# Fitting a nanobody to ribosomal protein bS20

How can a binder grip a helical surface where charged and polar side chains surround a few hydrophobic ones? That is the problem posed by small ribosomal subunit protein bS20, from the Terrabacteria group. Every structure and outcome here is predicted, and none is measured.

Target: MPNIKSAIKRVKTNASANAQNSHTKSTMRTAVKKAENASLNNEENAKELLQSAIKQVDKAASKGLIHKNTAARKKAQLMKKA

Starting nanobody: EVQLVESGGGQVETGGSLRLSCQASGSTSSITHLAWFRQRPGKEREFVATIQVAVGPITYGSSVKGRFTISRDNAKSTVYLQMNSLKPEDTAVYYCYALTKYGGSWGQGTQVTVSS

Predicted starting complex, target first:
Amino acid sequence: MPNIKSAIKRVKTNASANAQNSHTKSTMRTAVKKAENASLNNEENAKELLQSAIKQVDKAASKGLIHKNTAARKKAQLMKKA
Amino acid sequence: EVQLVESGGGQVETGGSLRLSCQASGSTSSITHLAWFRQRPGKEREFVATIQVAVGPITYGSSVKGRFTISRDNAKSTVYLQMNSLKPEDTAVYYCYALTKYGGSWGQGTQVTVSS
């Protein structure tokens, strides 16, 4: 008897993971852009936004969604401004 | 408010090793990340390594990967940088950095000099 149920589960699981991964990367990019703009404009909440951006970079890196070198460069930039 | 005190810097020959320590004090429970940066002569401060207080991946700068190891002692609020296979280009002031919910804090730095 073929393992059709197992194959369908793998396809469904991959699609859900891809959607979550895309959302995670999009959230990270938005958080970084917000933090960089707030820092450039000396906004009162710049430090809070920088910390939120670092948290999102860590999340994306821990899931393997961005390369370690990219994560290192982004965190370094954000930490220096925080 | 977190205070950071680095130690372990000094002079060493090419190929040698040094271990840097950084003791954190003050509001240490607010720390989310500990890191090492360095400033080489005539260069901007650059990233070396970071470790999350929560479980997470350790991240290294590309120029030190495989030679340097960051670690921490949870009980002592201390972060270490083990530096092996040192090269003259590793000569720099090394800075401890702590990220808290209130922003980043820097130590005063410790000089590492690698002679050829």
């Amino acid at each position: 008897m073929p393992n059709i149920k197992s194959a369908i589960k793998r396809v469904k699981t991959n699609a859900s993971a891809n959607a979550q991964n895309s959302h995670t990367k999009s959230t990270m990019r938005t958080a970084v852009k917000k933090a960089e703009n707030a820092s450039l404009n000396n906004e009162e909440n710049a430090k809070e936004l920088l910390q939120s951006a670092i948290k999102q970079v860590d999340k994306a890196a821990s899931k393997g969604l961005i390369h370690k070198n990219t994560a290192a460069r982004k965190k370094a930039q954000l930490m220096k401004k925080a | 408010e977190v205070q950071l005190v680095e130690s372990g810097g000094g002079q060493v020959e090419t190929g040698g090793s040094l271990r840097l320590s950084c003791q954190a004090s003050g509001s240490t429970s607010s720390i989310t990340h500990l890191a090492w940066f360095r400033q080489r002569p005539g260069k901007e401060r650059e990233f070396v390594a970071t470790i999350q207080v929560a479980v997470g991946p350790i991240t290294y700068g590309s120029s030190v990967k495989g030679r340097f190891t960051i670690s921490r002692d949870n009980a002592k609020s201390t972060v270490y940088l083990q530096m092996n296979s040192l090269k003259p280009e590793d000569t720099a002031v090394y800075y401890c950095y702590a990220l808290t919910k209130y922003g980043g804090s820097w130590g005063q730095g410790t000089q590492v000099t690698v002679s050829s």

Numbering runs sequentially along each chain, without an antibody scheme. Mutations are always in the binder, and each trial starts from the best design so far.

## Trial 1

L99R, Y102M and G103S alter CDR3. L99 packs against target Q51 and I54, Y102 grazes target K47 and Q51, and G103 grazes Q51. Which is predicted to bind more tightly, this variant or the starting design?

The starting design, by far. The variant has no reliable pose. Putting a charge beside hydrophobic I54 may hurt, though any of the mutations could be responsible.

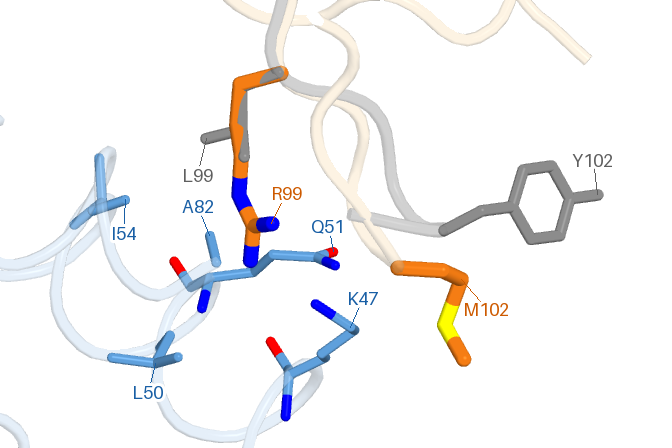
L99R and Y102M overlaid on the earlier pose near target K47, Q51 and I54, with old side chains gray, new ones orange and target residues blue. These views use one predicted model apiece and draw its polar contacts as dashes; the text goes by what most predictions agree on, which may be fewer bonds.

## Trial 2

G104T replaces a CDR3 glycine that brushes target A82. Is the variant a stronger binder in the model?

No, it is much weaker, and its placement is uncertain. Branched threonine may lack room, or resist a backbone shape that glycine allows.

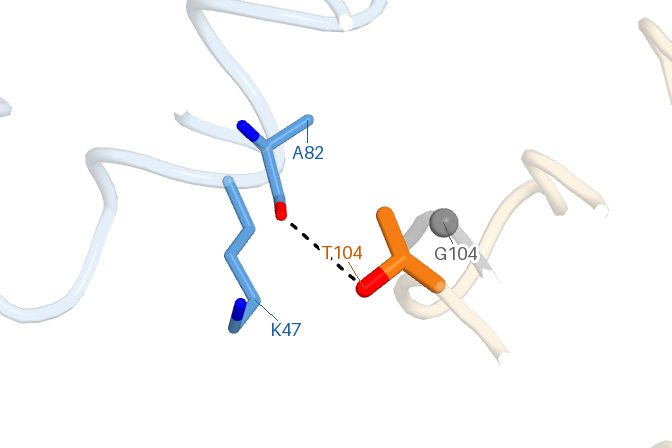
G104T with target K47 and A82.

## Trial 3

H33T, L99Y and Y102R span CDR1 and CDR3. H33 hydrogen-bonds to target D58 and packs against M79, while L99 and Y102 lie by target Q51. Will these mutations strengthen predicted engagement?

No, they weaken it greatly, leaving no dependable pose. Threonine may be too short to reach both partners of H33, but that mutation is not tested alone.

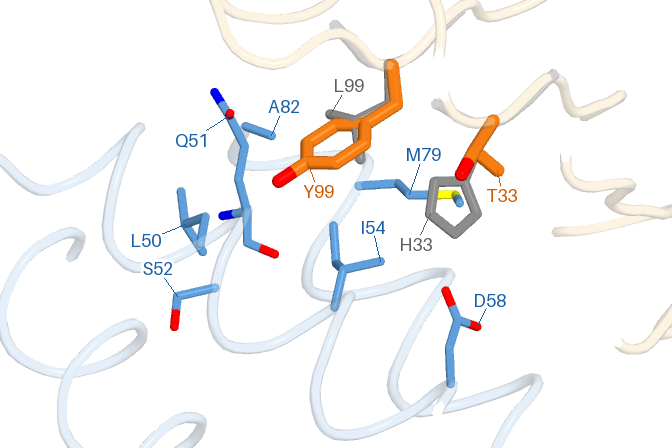
L99Y and H33T overlaid on the earlier pose near target Q51, I54, D58 and M79.

## Trial 4

Next come T100A, G103S and G104S. T100 makes a backbone hydrogen bond to target Q51, and the glycines skim target Q51 and A82. Would the variant be expected to bind better or worse?

Far worse, with no settled pose. Alanine could keep a backbone bond, so the lost glycines are plausible suspects.

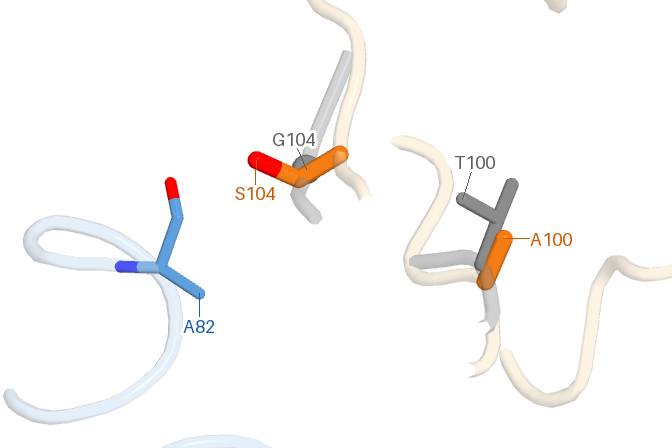
G104S and T100A overlaid on the earlier pose near target A82.

## Trial 5

Y97F, K101L and Y102F make CDR3 more hydrophobic. Y97 packs against target M79 and hydrogen-bonds to its backbone, K101 has a backbone bond to target Q51, and Y102 contacts the target lightly. Which has the tighter predicted binding, this variant or the best design so far?

The best design so far. The variant cannot be placed reliably. Removing the Y97 hydroxyl may cost a hydrogen bond, although the other mutations could contribute.

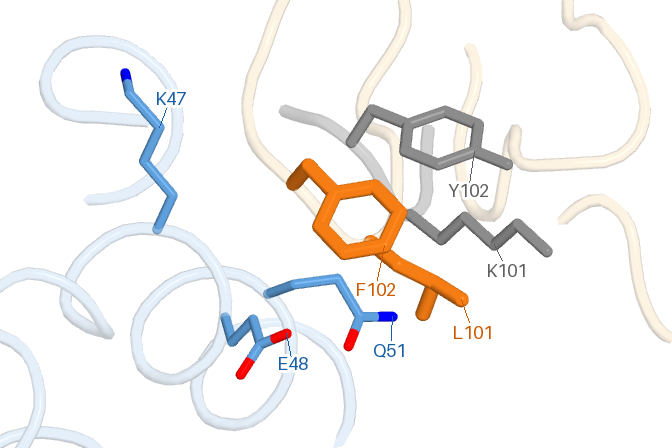
Y102F and K101L with target K47, E48 and Q51.

## Trial 6

G103N enlarges the glycine that grazes target Q51. Is this a stronger binder by prediction?

No, it is weaker, and its pose is unresolved. Since the original contact is slight, glycine probably matters more for shaping the loop.

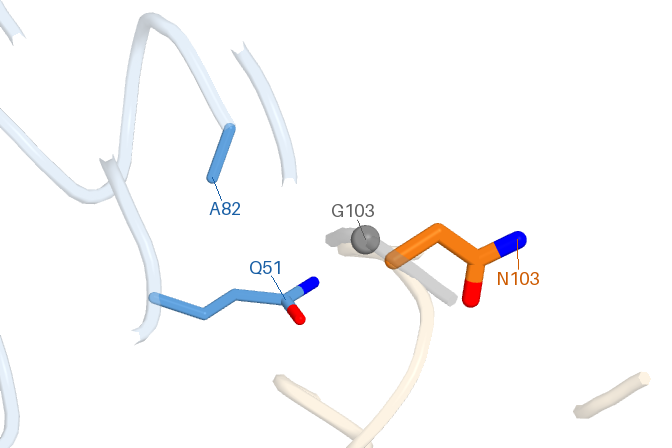
G103N with target Q51 and A82.

## Trial 7

G104D puts an acid in place of the glycine brushing target A82. Will the modelled binder engage more strongly?

No, far less strongly, and no convincing pose emerges. Neutral threonine also fares badly here, suggesting a problem of space or backbone shape more than charge.

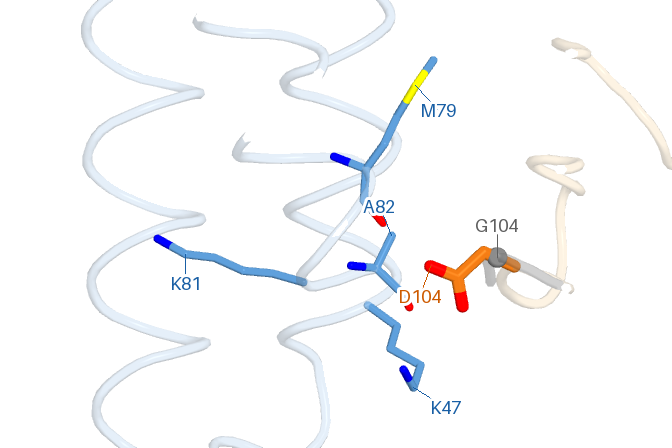
G104D overlaid on the earlier pose near target K47, M79, K81 and A82.

## Trial 8

G56D, T100S and Y102H alter CDR2 and CDR3. G56 has no stable target contact, T100 has its backbone bond to target Q51, and Y102 grazes target K47 and Q51. Would predicted binding be better or worse?

Better, and all three mutations carry forward. Neither D56 nor H102 holds a steady contact, and S100 only brushes Q51. However, binder Q52 gains a hydrogen bond to target D58. A small shift in fit may explain the improvement, but no single mutation can be credited.

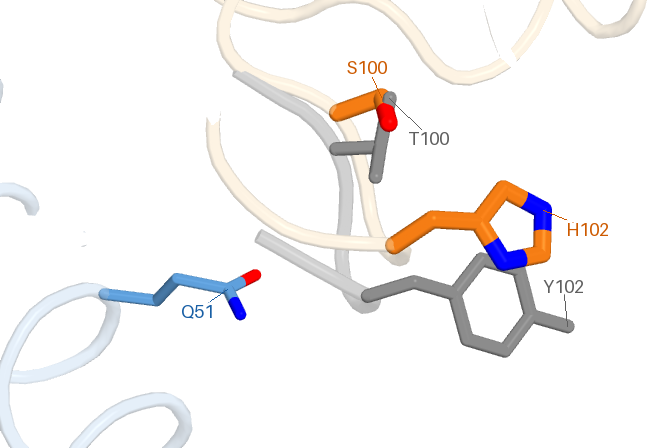
T100S and Y102H with target Q51.

## Trial 9

S29F and I31L change CDR1 residues without steady target contacts. Q52D replaces the glutamine that packs against and hydrogen-bonds to target D58. Does this variant or the best design so far bind more tightly in the model?

The best design so far does. F29 and L31 make no lasting contacts, and D52 puts a negative charge near D58. Repulsion is possible, but S29F or I31L could also affect the loop.

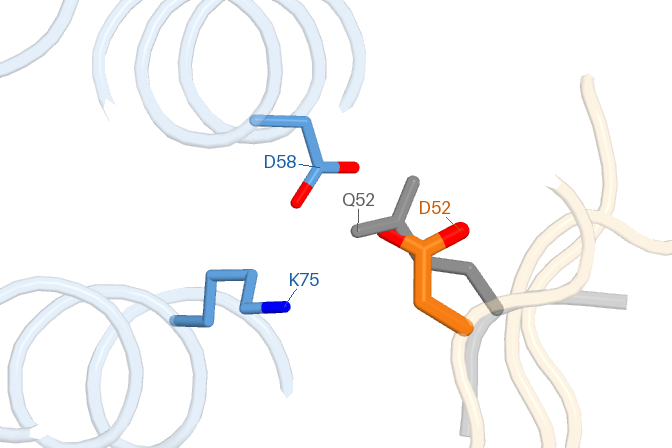
Q52D with target D58 and K75.

## Trial 10

Q52F, T59I and G103P come together. Q52 bonds to target D58, T59 rests against target A72, and G103 skims target Q51. Is the variant predicted to be a stronger binder?

No, it is far weaker and lacks a trustworthy pose. Phenylalanine cannot replace glutamine's hydrogen bond, and proline restricts the backbone, so several causes are plausible.

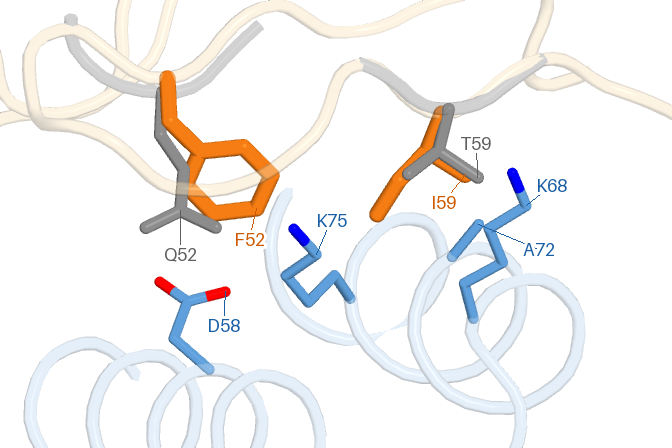
T59I and Q52F overlaid on the earlier pose near target D58, K68, A72 and K75.

## Trial 11

K101H, G103N and G104E replace light contacts: K101 and G103 with target Q51, and G104 with target A82. Will they increase computed engagement?

No, it falls sharply, and the placement is unreliable. This fits the earlier losses from replacing either glycine, leaving the effect of K101H unknown.

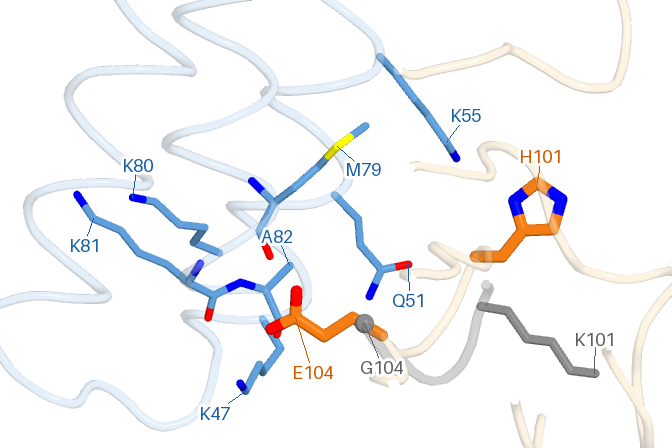
G104E and K101H overlaid on the earlier pose near target K47, Q51, M79 and A82.

## Trial 12

I31L and Q52D are combined with S100T. I31 has no steady contact, Q52 bonds to target D58, and S100 brushes target Q51. Would this variant be expected to bind better or worse?

Better, and all three mutations are kept. L31 still lacks a steady contact, T100 only grazes Q51, and D52 sits near the like charge of D58. Elsewhere, binder S30 and T32 gain hydrogen bonds to Q51, with T32 also packing against it, while binder W106 loses its packing on target K80.

The new CDR1 contacts may outweigh those costs. Trial 9 shares I31L and Q52D, so the contrast lies in restoring T100, omitting S29F, or both.

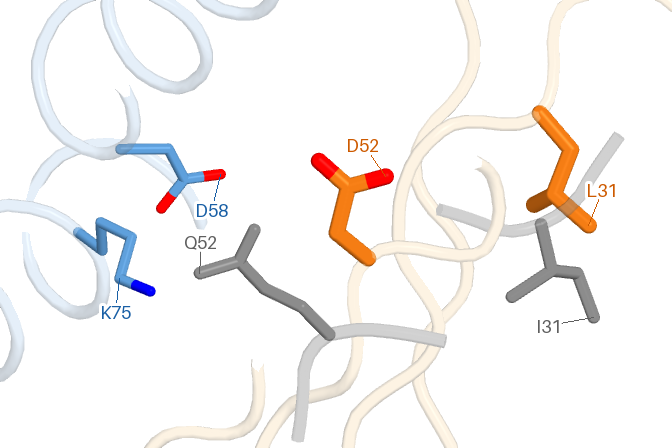
Q52D and I31L with target D58 and K75.

## Trial 13

P57F replaces a CDR2 proline that has no stable target contact. Which is predicted to bind more tightly, the variant or the best design so far?

The variant, which carries forward. F57 packs against target D58, A61 and S62, and binder H33 gains packing against target K55. The ring probably helps by covering more of the helix, though removing proline may also let the loop adjust.

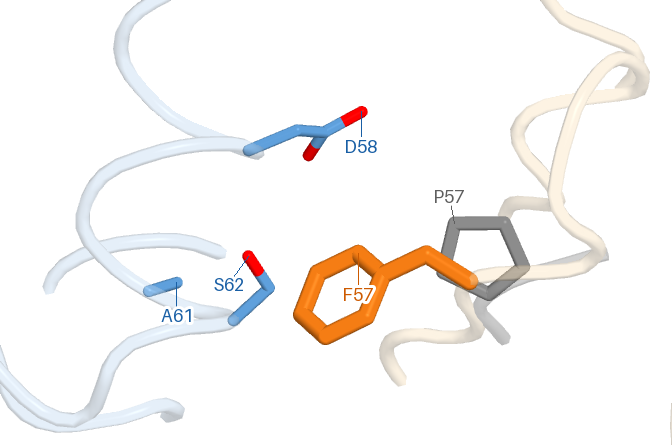
P57F with target D58, A61 and S62.

## Trial 14

F57A, I58G and K101N shorten three side chains. F57 covers target D58, A61 and S62, I58 grazes target K68, and K101 makes backbone hydrogen bonds with target E48 and Q51. Is the modelled variant a stronger binder?

No, it binds about as well and is not kept. A57 and G58 have no steady contacts, N101 retains only the Q51 bond, and binder H33 loses its packing on target K55. These losses do not explain the tie, which suggests that the ring is not essential.

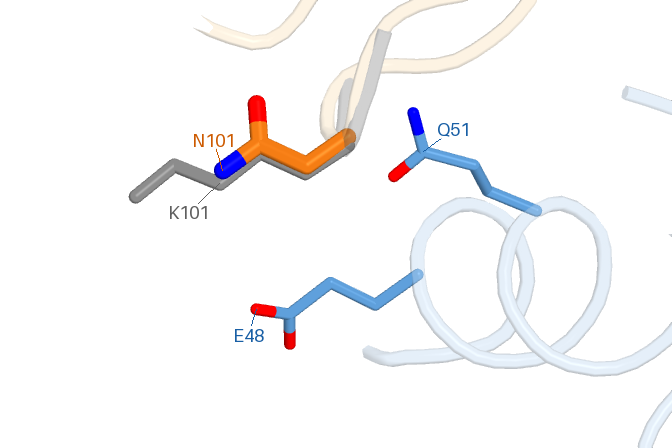
K101N with target E48 and Q51.

## Trial 15

G104Q gives a long polar side chain to the position brushing target A82. Will the binder engage more strongly in the prediction?

No, much less strongly. Q104 hydrogen-bonds to the backbone of target M79, K80 and A82 and packs against A82, while binder T100 regains its backbone bond to target Q51. But binder S30 and T32 lose their hold on Q51. Accommodating a side chain here may shift the binder at a cost the new bonds cannot repay.

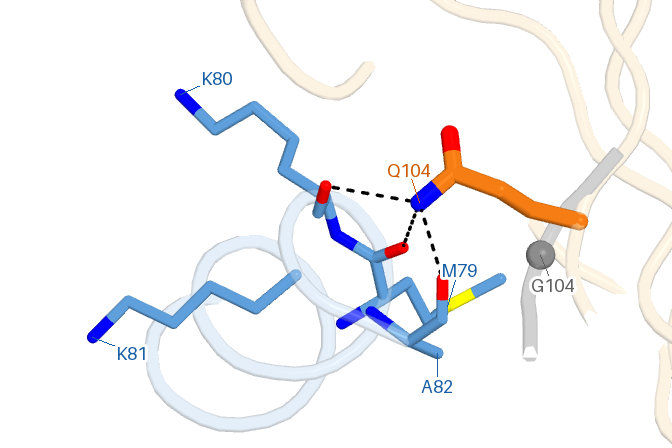
G104Q with target M79, K80, K81 and A82.

## Trial 16

K101R swaps one positive residue for another where the binder makes backbone bonds with target E48 and Q51. Would predicted binding be better or worse?

Neither; it is about the same, and lysine stays. R101 preserves both bonds, probably because they depend little on the side chain.

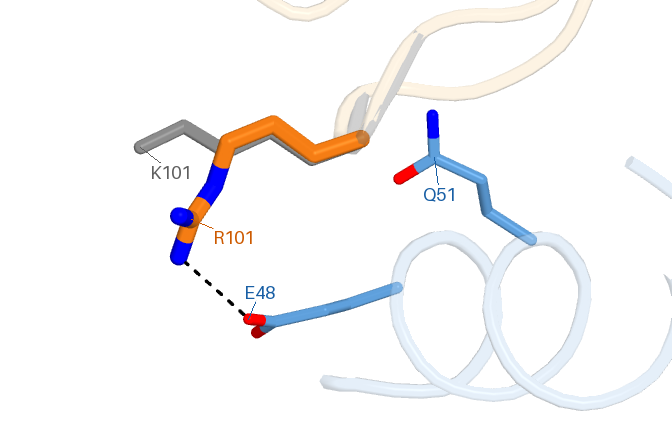
K101R with target E48 and Q51.

## What this target asks of a binder

The best design overall comes from trial 13 and carries I31L, Q52D, G56D, P57F and Y102H. It is predicted to bind far better than the start, with a confidently modelled interface.

Final nanobody: EVQLVESGGGQVETGGSLRLSCQASGSTSSLTHLAWFRQRPGKEREFVATIDVAVDFITYGSSVKGRFTISRDNAKSTVYLQMNSLKPEDTAVYYCYALTKHGGSWGQGTQVTVSS

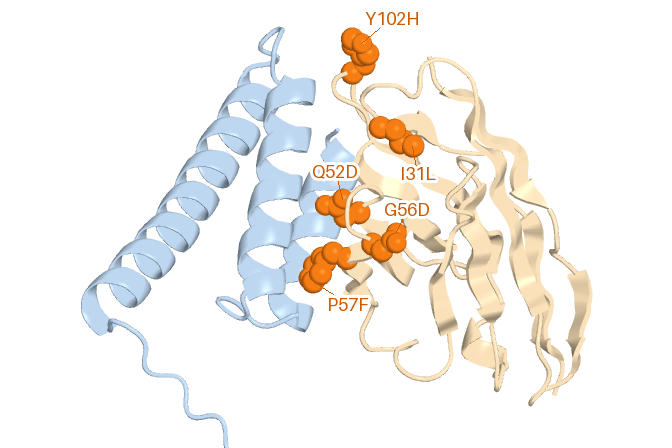
The final complex, with the target pale blue, the binder pale orange and side chains that differ from the start as orange spheres.

The predictions favor an aromatic surface against the target's last helix. Binder F37 and F47 together cover target A72, A76, M79 and K80, and Y97 both packs against and hydrogen-bonds to M79. Binder T59 adds a hydrogen bond to target K75, and R45 a backbone bond to target K80.

Along the neighboring helix, they favor polar partners for target Q51 (binder S30, T32 and K101), hydrophobic L99 against target I54, and H33 bonded to target D58. Most of these binder positions are never varied alone, so their importance is largely inferred from contacts. Phenylalanine at binder 57 improves on proline, and either lysine or arginine suits 101. D52 is tolerated near target D58 without being shown to help.

Above all, the predictions favor leaving binder G103 and G104 unchanged. Every variant replacing either fares worse, even when the new side chain adds hydrogen bonds.